Designing a Minibinder Against a Bacterial Lysozyme

How can a small helical protein hold on to a surface that mixes oily side chains with charged ones? The site on this lysozyme from Pseudomonadota presents tyrosines, a proline and a leucine among lysines, arginines, glutamates and small hydroxyl-bearing residues. A binder must cover the nonpolar groups while compensating any polar group it takes away from water.

The target sequence is: MTKEEANVAAFLKLIRFAEHHSDSDDVYFLLYGGKQRFLDTSKHPNQRIQAWGKESTAAGAYQILYPTWYEAWKKGIVTDFSKASQDKLAIEKLRSRHALGYVEQGDIDHAIPILRKEWTSLPGAAQSKMTMDEARTLFAKYLGEVAGRP

The starting design, a 70-residue minibinder, is: MTRREVAYEYIRDYAEDNGYDPDLSDEELDEIFRRFGLTPASLDDLSDEGLDDFFIRFQRSSRRFLRRRR

A model of the two together, with the target as the first chain:
Amino acid sequence: MTKEEANVAAFLKLIRFAEHHSDSDDVYFLLYGGKQRFLDTSKHPNQRIQAWGKESTAAGAYQILYPTWYEAWKKGIVTDFSKASQDKLAIEKLRSRHALGYVEQGDIDHAIPILRKEWTSLPGAAQSKMTMDEARTLFAKYLGEVAGRP
Amino acid sequence: MTRREVAYEYIRDYAEDNGYDPDLSDEELDEIFRRFGLTPASLDDLSDEGLDDFFIRFQRSSRRFLRRRR
Repeated sequence: MTKEEANVAAFLKLIRFAEHHSDSDDVYFLLYGGKQRFLDTSKHPNQRIQAWGKESTAAGAYQILYPTWYEAWKKGIVTDFSKASQDKLAIEKLRSRHALGYVEQGDIDHAIPILRKEWTSLPGAAQSKMTMDEARTLFAKYLGEVAGRP
Repeated sequence: MTRREVAYEYIRDYAEDNGYDPDLSDEELDEIFRRFGLTPASLDDLSDEGLDDFFIRFQRSSRRFLRRRR
């Protein structure tokens, strides 16, 4: 695993924790609202859920909207909604927002302000309970875990 | 693909999957979008959340716009 790949993997873990307050792979199977699950990962579940005063199709580890998945699927970027495809879609968002380079360099101080409009759980967004100091601490922790893997 | 082209394909795929006639011209699709206040240009400018809202609203009222497949 390259240094850049480790930084991306650690940042993806940071996003998952910001969205769900969990490090568990179970988050890949959560619907919007965090109280219901989906089982079929052959495609995005496209289930409209009412939660937090809003209606959304957000699903999985990065709370990806159905049209986000659908567009990538029609372009051939992903073929399902597996954990791997969800990770790929998150990375595509980093790229399309021009934040992937910052994440690859471990520069989350530049990446997070760009990305918090995409994931409003990240520091500085209106709904976020995570501070930037907490994000730095978690990123360093996750980077150590990912780089230390056998 | 443009965002508008993705939305065209979404409506055709939805129609096929739900027992409707998927043979919709671009002009018919533009008329559907117009009923939701969307032009081709404004479709291309929609955020992911805006497109999700459109898909949700379209599905809710799709029988008003689509023909049943024989």

All structures and binding outcomes here are computed predictions, not measurements.

Two binder helices form the starting interface. On helix 1, V6 and Y10 lie against target Y70, R3 pairs with target E71, and E9 and D13 each engage target Y70 and K74. On helix 3, L51 and F55 cover target P67, D52 and I56 meet target T57, and D48, E49 and R60 form salt bridges with target K93, K54 and E55, respectively. Each mutant of the binder is made from the running best and compared with it.

Do Y10F and D52E together weaken or strengthen the binder's grip on the target? They are predicted to strengthen it. In helix 1, F10 sheds a hydroxyl yet still lies against target Y66 and Y70. In helix 3, the longer E52 keeps the hydrogen bonds to target T57. Elsewhere, binder M1 and F55 gain contact with target K75 and Y70, respectively, while binder E49 loses its salt bridge. Neither mutation can be credited alone, and both enter the running best.

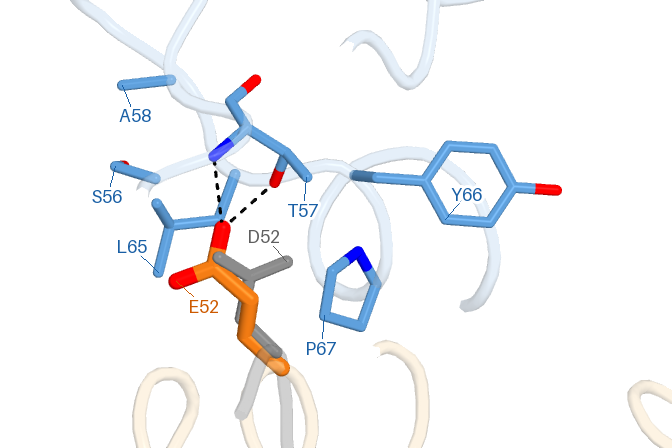
D52E is shown near target S56, T57, L65 and P67, with the old side chain gray, the new one orange and target residues blue. These views use one predicted model apiece and draw its polar contacts as dashes; the text follows the consensus of the predictions, so the two can differ.

Does R3L improve binding, or is it a liability? It is a predicted liability. Arginine at this helix 1 position forms a salt bridge with target E71, whereas leucine only grazes that residue. Losing the charge pair may explain the decline, and R3 stays.

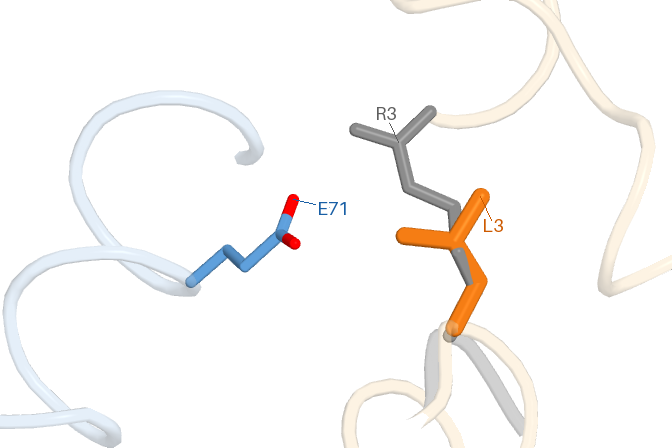
R3L is shown beside target E71.

Do R3P and L51I confer improved recognition of the target? No, modelled recognition worsens greatly. P3 gives up the bridge to target E71, while I51 in helix 3 touches target P67 as leucine does. Binder M1 also loses contact with target K74, and binder D48 its hydrogen bond to target T68. Either mutation might shift how the helices sit, and neither is kept.

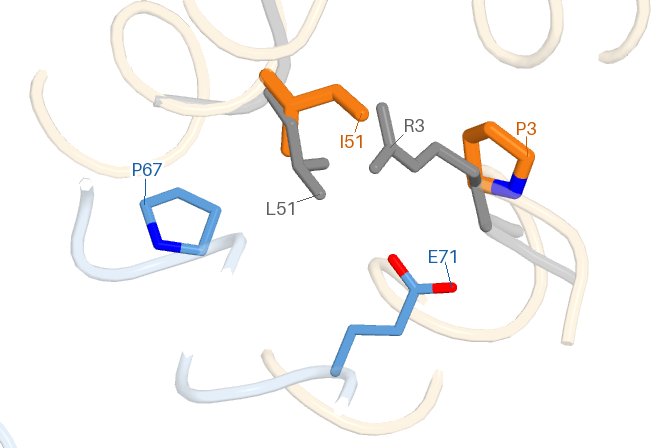
L51I and R3P are shown with target P67 and E71.

Do D13W and Q59S weaken or strengthen the grip? They weaken the predicted grip severely. D13 in helix 1 hydrogen-bonds to target Y70 and pairs with target K74, while Q59 in helix 3 merely brushes target N46 and R48. The mutant cannot be placed reliably on the target. The lost carboxylate is the likelier cause, although this pair cannot prove it.

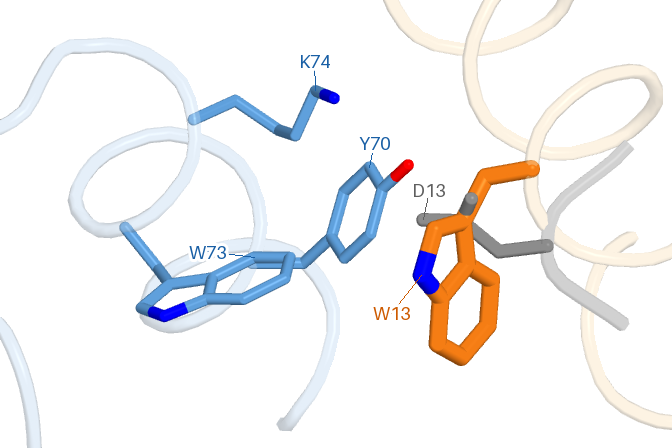
D13W is shown with target Y70, W73 and K74.

Does I56N improve binding, or is it a liability? It is computed to be a liability. Isoleucine in helix 3 rests against target R48 and T57, but asparagine scarcely reaches T57, and binder E49 loses contact with target L65. A polar amide probably covers the carbon portions of these target side chains less well. I56 stays.

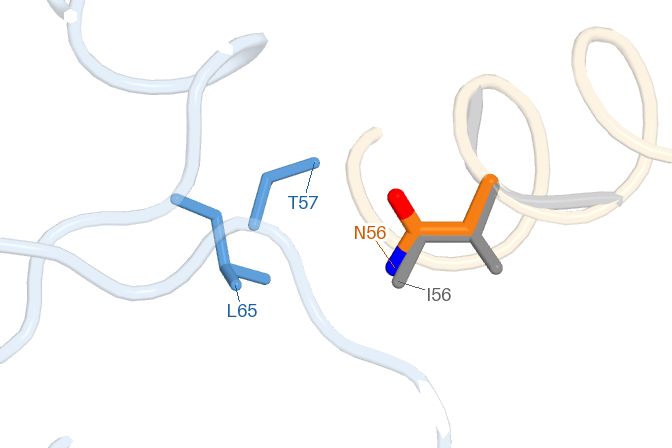
I56N is shown near target T57 and L65, with the old binder laid onto the new pose.

Do M1Q and D13I improve recognition of the target? No, predicted recognition is far worse. In the running best, the terminal M1 lies against target K74 and K75, and D13 bonds with target Y70 and K74. The mutant has no dependable bound structure. Isoleucine can make neither of the aspartate's polar interactions, a plausible cause, though M1Q may contribute.

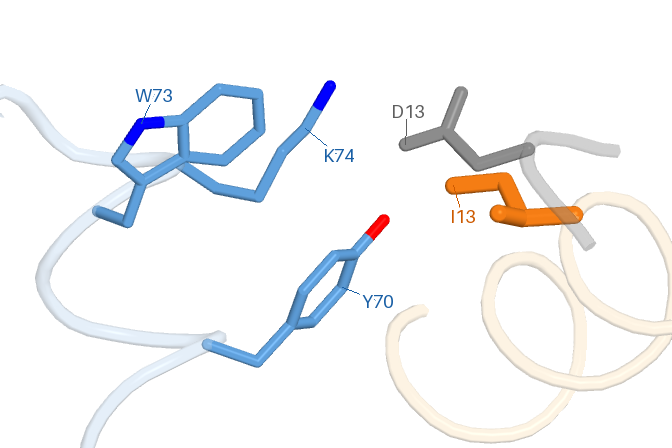
D13I is shown with target Y70, W73 and K74.

Do F10R and E49D loosen or tighten the binder's hold? They are expected to loosen it greatly. F10 in helix 1 nestles against target Y66 and Y70, and E49 in helix 3 touches target L65. The mutant's placement is too uncertain to yield new contacts. Putting a charge against the tyrosines in place of a ring is probably costly, but the shorter acid could matter too.

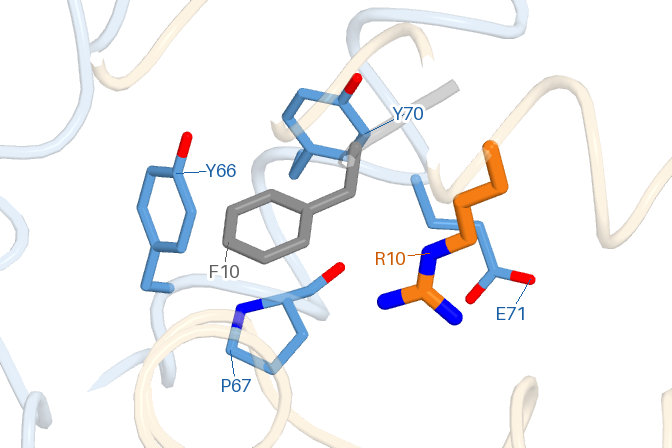
F10R is shown near target Y66, P67, Y70 and E71, with the mutant laid onto the earlier design's pose.

Does D13L improve binding, or is it a liability? It is a major predicted liability, and no trustworthy complex emerges. Here position 13 changes alone. Leucine branches much as aspartate does, but cannot hydrogen-bond to target Y70 or pair with target K74. This suggests that the carboxylate is what matters, in keeping with the tryptophan and isoleucine mutants.

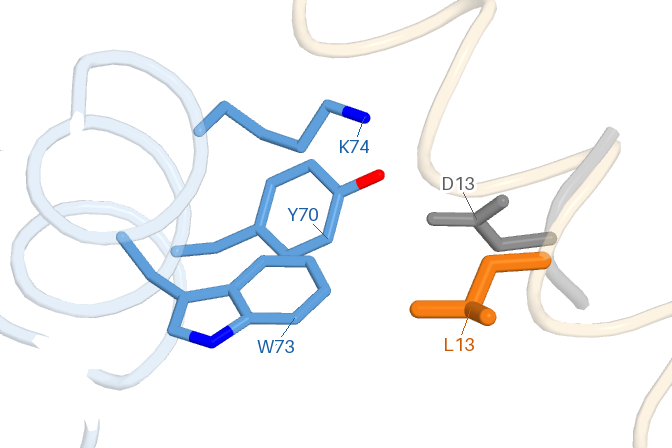
D13L is shown with target Y70, W73 and K74.

Do V6R and S42D confer better recognition? No, computed recognition falls sharply. V6 in helix 1 fits against target Y70 and E71, whereas the loop residue S42 makes no lasting target contact. How the mutant would dock is unclear. A long, charged arginine may not fit where the compact valine sits, though its effect is not isolated.

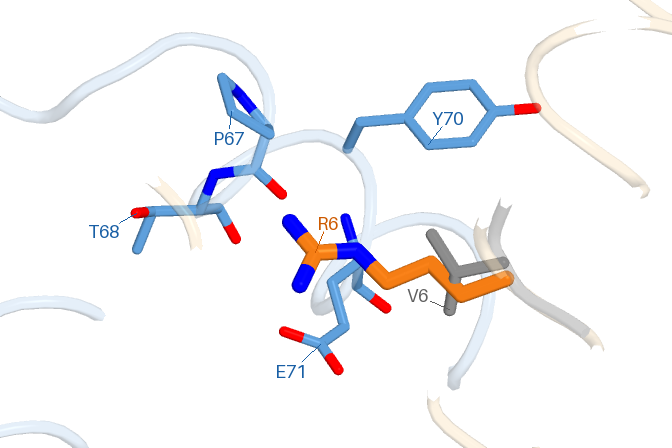
V6R is shown near target P67, T68, Y70 and E71, with the mutant laid onto the earlier design's pose.

Does L51F weaken or strengthen the grip? It strengthens the modelled grip. Both side chains reach from helix 3 to target P67, but an aromatic face may suit the proline ring better. Binder E52 also gains contact with target S56. Binder R3 loses its bridge to target E71, so that pairing appears dispensable here. Binder D48 loses its hydrogen bond to target T68 but escapes the like charge of E71. F51 joins the running best.

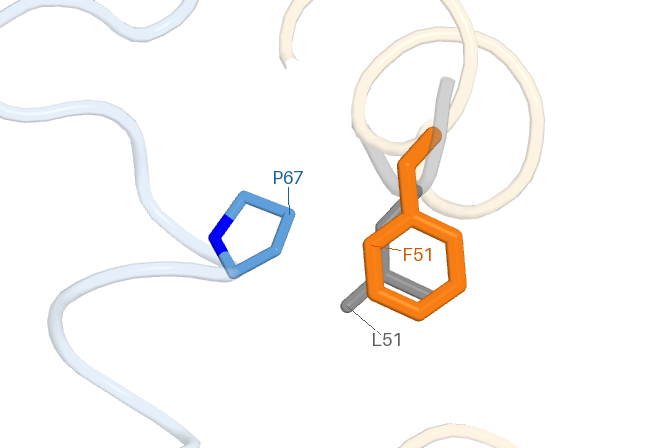
L51F is shown beside target P67.

Do D26E and I56L improve binding, or are they a liability? They are a large predicted liability. Position 26 in helix 2 has no stable target contact with either acid. In helix 3, L56 still meets target R48 but trades target T57 for E55. Moving the side chain's branch point may spoil the fit, although an indirect effect of D26E remains possible.

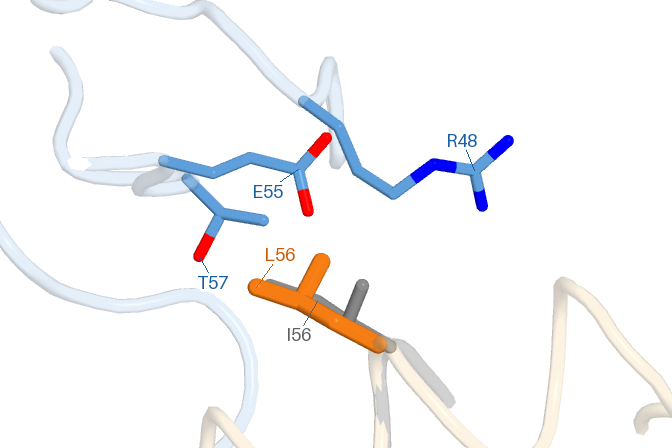
I56L is shown with target R48, E55 and T57.

Do I56L and S62P confer improved recognition? No, predicted recognition worsens. L56 again exchanges target T57 for E55. Position 62 stays clear of the target, though proline could disturb helix 3. The contacts do not explain why this pair fares less badly than the previous one, and neither pair is kept.

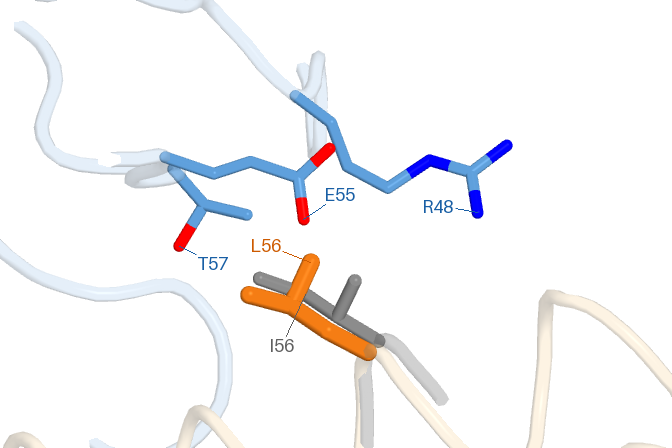
I56L is shown beside target R48, E55 and T57.

Do Y8R and T39D weaken or strengthen the hold on the target? They are predicted to strengthen it. Neither position 8 in helix 1 nor position 39 in a loop touches the target consistently, before or after. Binder R60 no longer sits near the like charge of target R48, which may help, but direct contacts offer no explanation. Both mutations enter the running best.

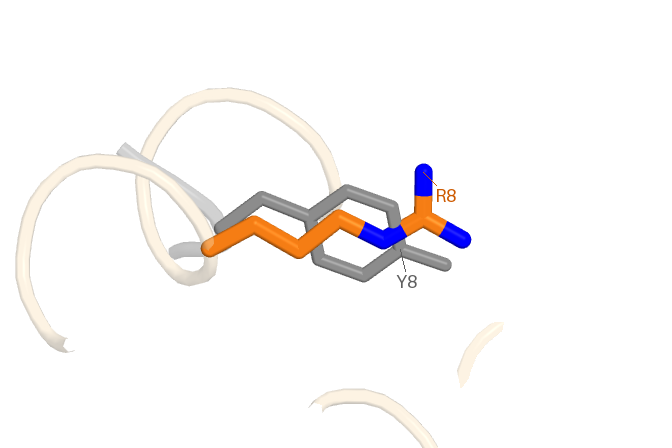
Y8R is shown, with no target residue close enough to be drawn.

Do E52N and I56M improve binding, or are they a liability? They are a modelled liability. In helix 3, E52 hydrogen-bonds to target S56 and to both the side chain and backbone of target T57. N52 loses these bonds, retaining only its packing against target L65 and P67. M56 keeps the isoleucine's contacts with target R48, E55 and T57 and adds S56. The lost hydrogen bonds seem the likelier cause, though methionine's flexibility may also cost something.

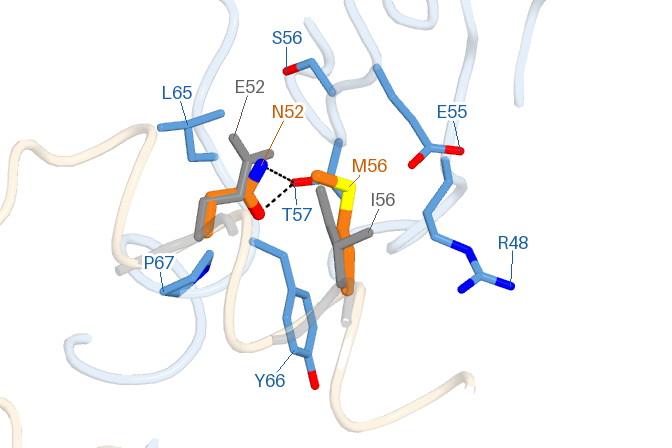
E52N and I56M are shown with target R48, E55, S56, T57, L65 and P67.

Do E9D and D13W improve recognition of the target? No, it is predicted to worsen greatly. In helix 1, the shorter D9 still bonds with target Y70 and K74 but no longer lies along the lysine. W13 leans on target Y70 and W73, giving up the aspartate's hydrogen bond and salt bridge. Aromatic contact apparently cannot replace these, although E9D may share the blame.

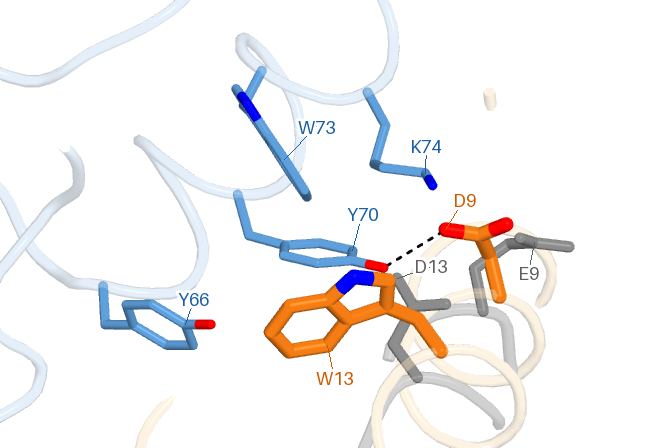
D13W and E9D are shown with target Y66, Y70, W73 and K74.

Does I56L alone weaken or strengthen the grip? It greatly weakens the computed grip. Isoleucine spans target R48, E55 and T57, while leucine keeps only R48. Binder E52 loses its hold on target S56, and binder R60 again approaches the like charge of target R48. Because these side chains are isomers, shape is the likely reason: every leucine mutant at this position loses target T57. I56 stays.

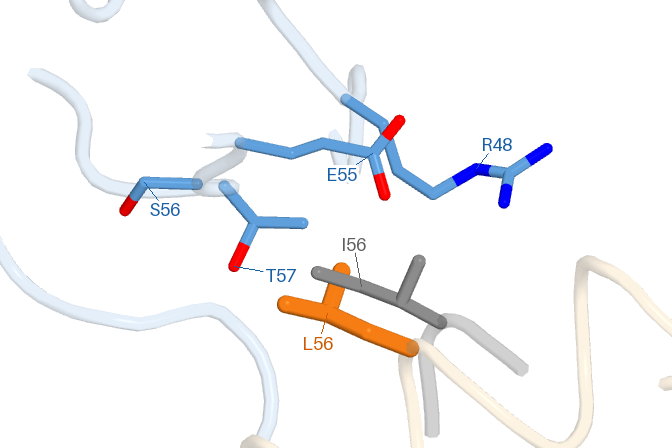
I56L is shown with target R48, E55, S56 and T57.

The best design overall carries Y8R, Y10F, T39D, L51F and D52E. It is predicted to bind far better than the starting design, and its interface is modelled with confidence.

Its sequence is: MTRREVAREFIRDYAEDNGYDPDLSDEELDEIFRRFGLDPASLDDLSDEGFEDFFIRFQRSSRRFLRRRR

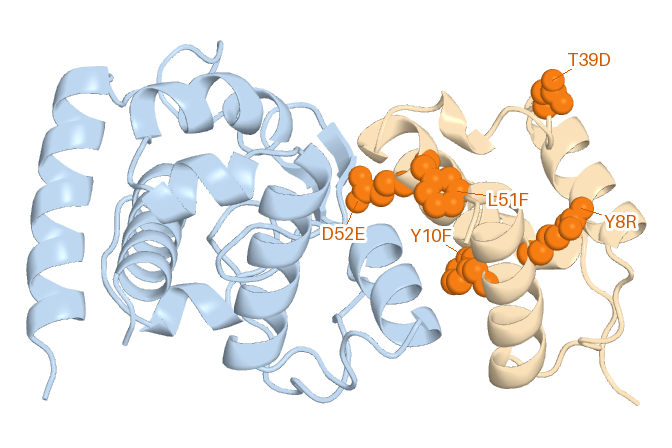
The final complex is shown with the target pale blue, the binder pale orange and the side chains that differ from the start as orange spheres.

What does this target want from a binder? On helix 1, the predictions favor a compact nonpolar residue at position 6 and an aromatic ring at 10, both against target Y70, with acids at 9 and 13 to engage target Y70 and K74. The evidence is clearest for D13. On helix 3, they favor phenylalanine at 51 over target P67, glutamate at 52 bonding to target S56 and T57, and isoleucine at 56 across target R48, E55 and T57. Binder D48, F55, Q59 and R60 also contact the target, but none is tested alone. Away from the interface, binder R8 and D39 are favored as a pair.

The predictions argue against hydrophobic replacements for binder D13, leucine or asparagine at 56, and leucine at 3. Less certainly, since these come with other mutations, they disfavor arginine at 6 or 10 and asparagine at 52. Overall, they favor closely fitted nonpolar side chains bordered by acids that reach their polar partners.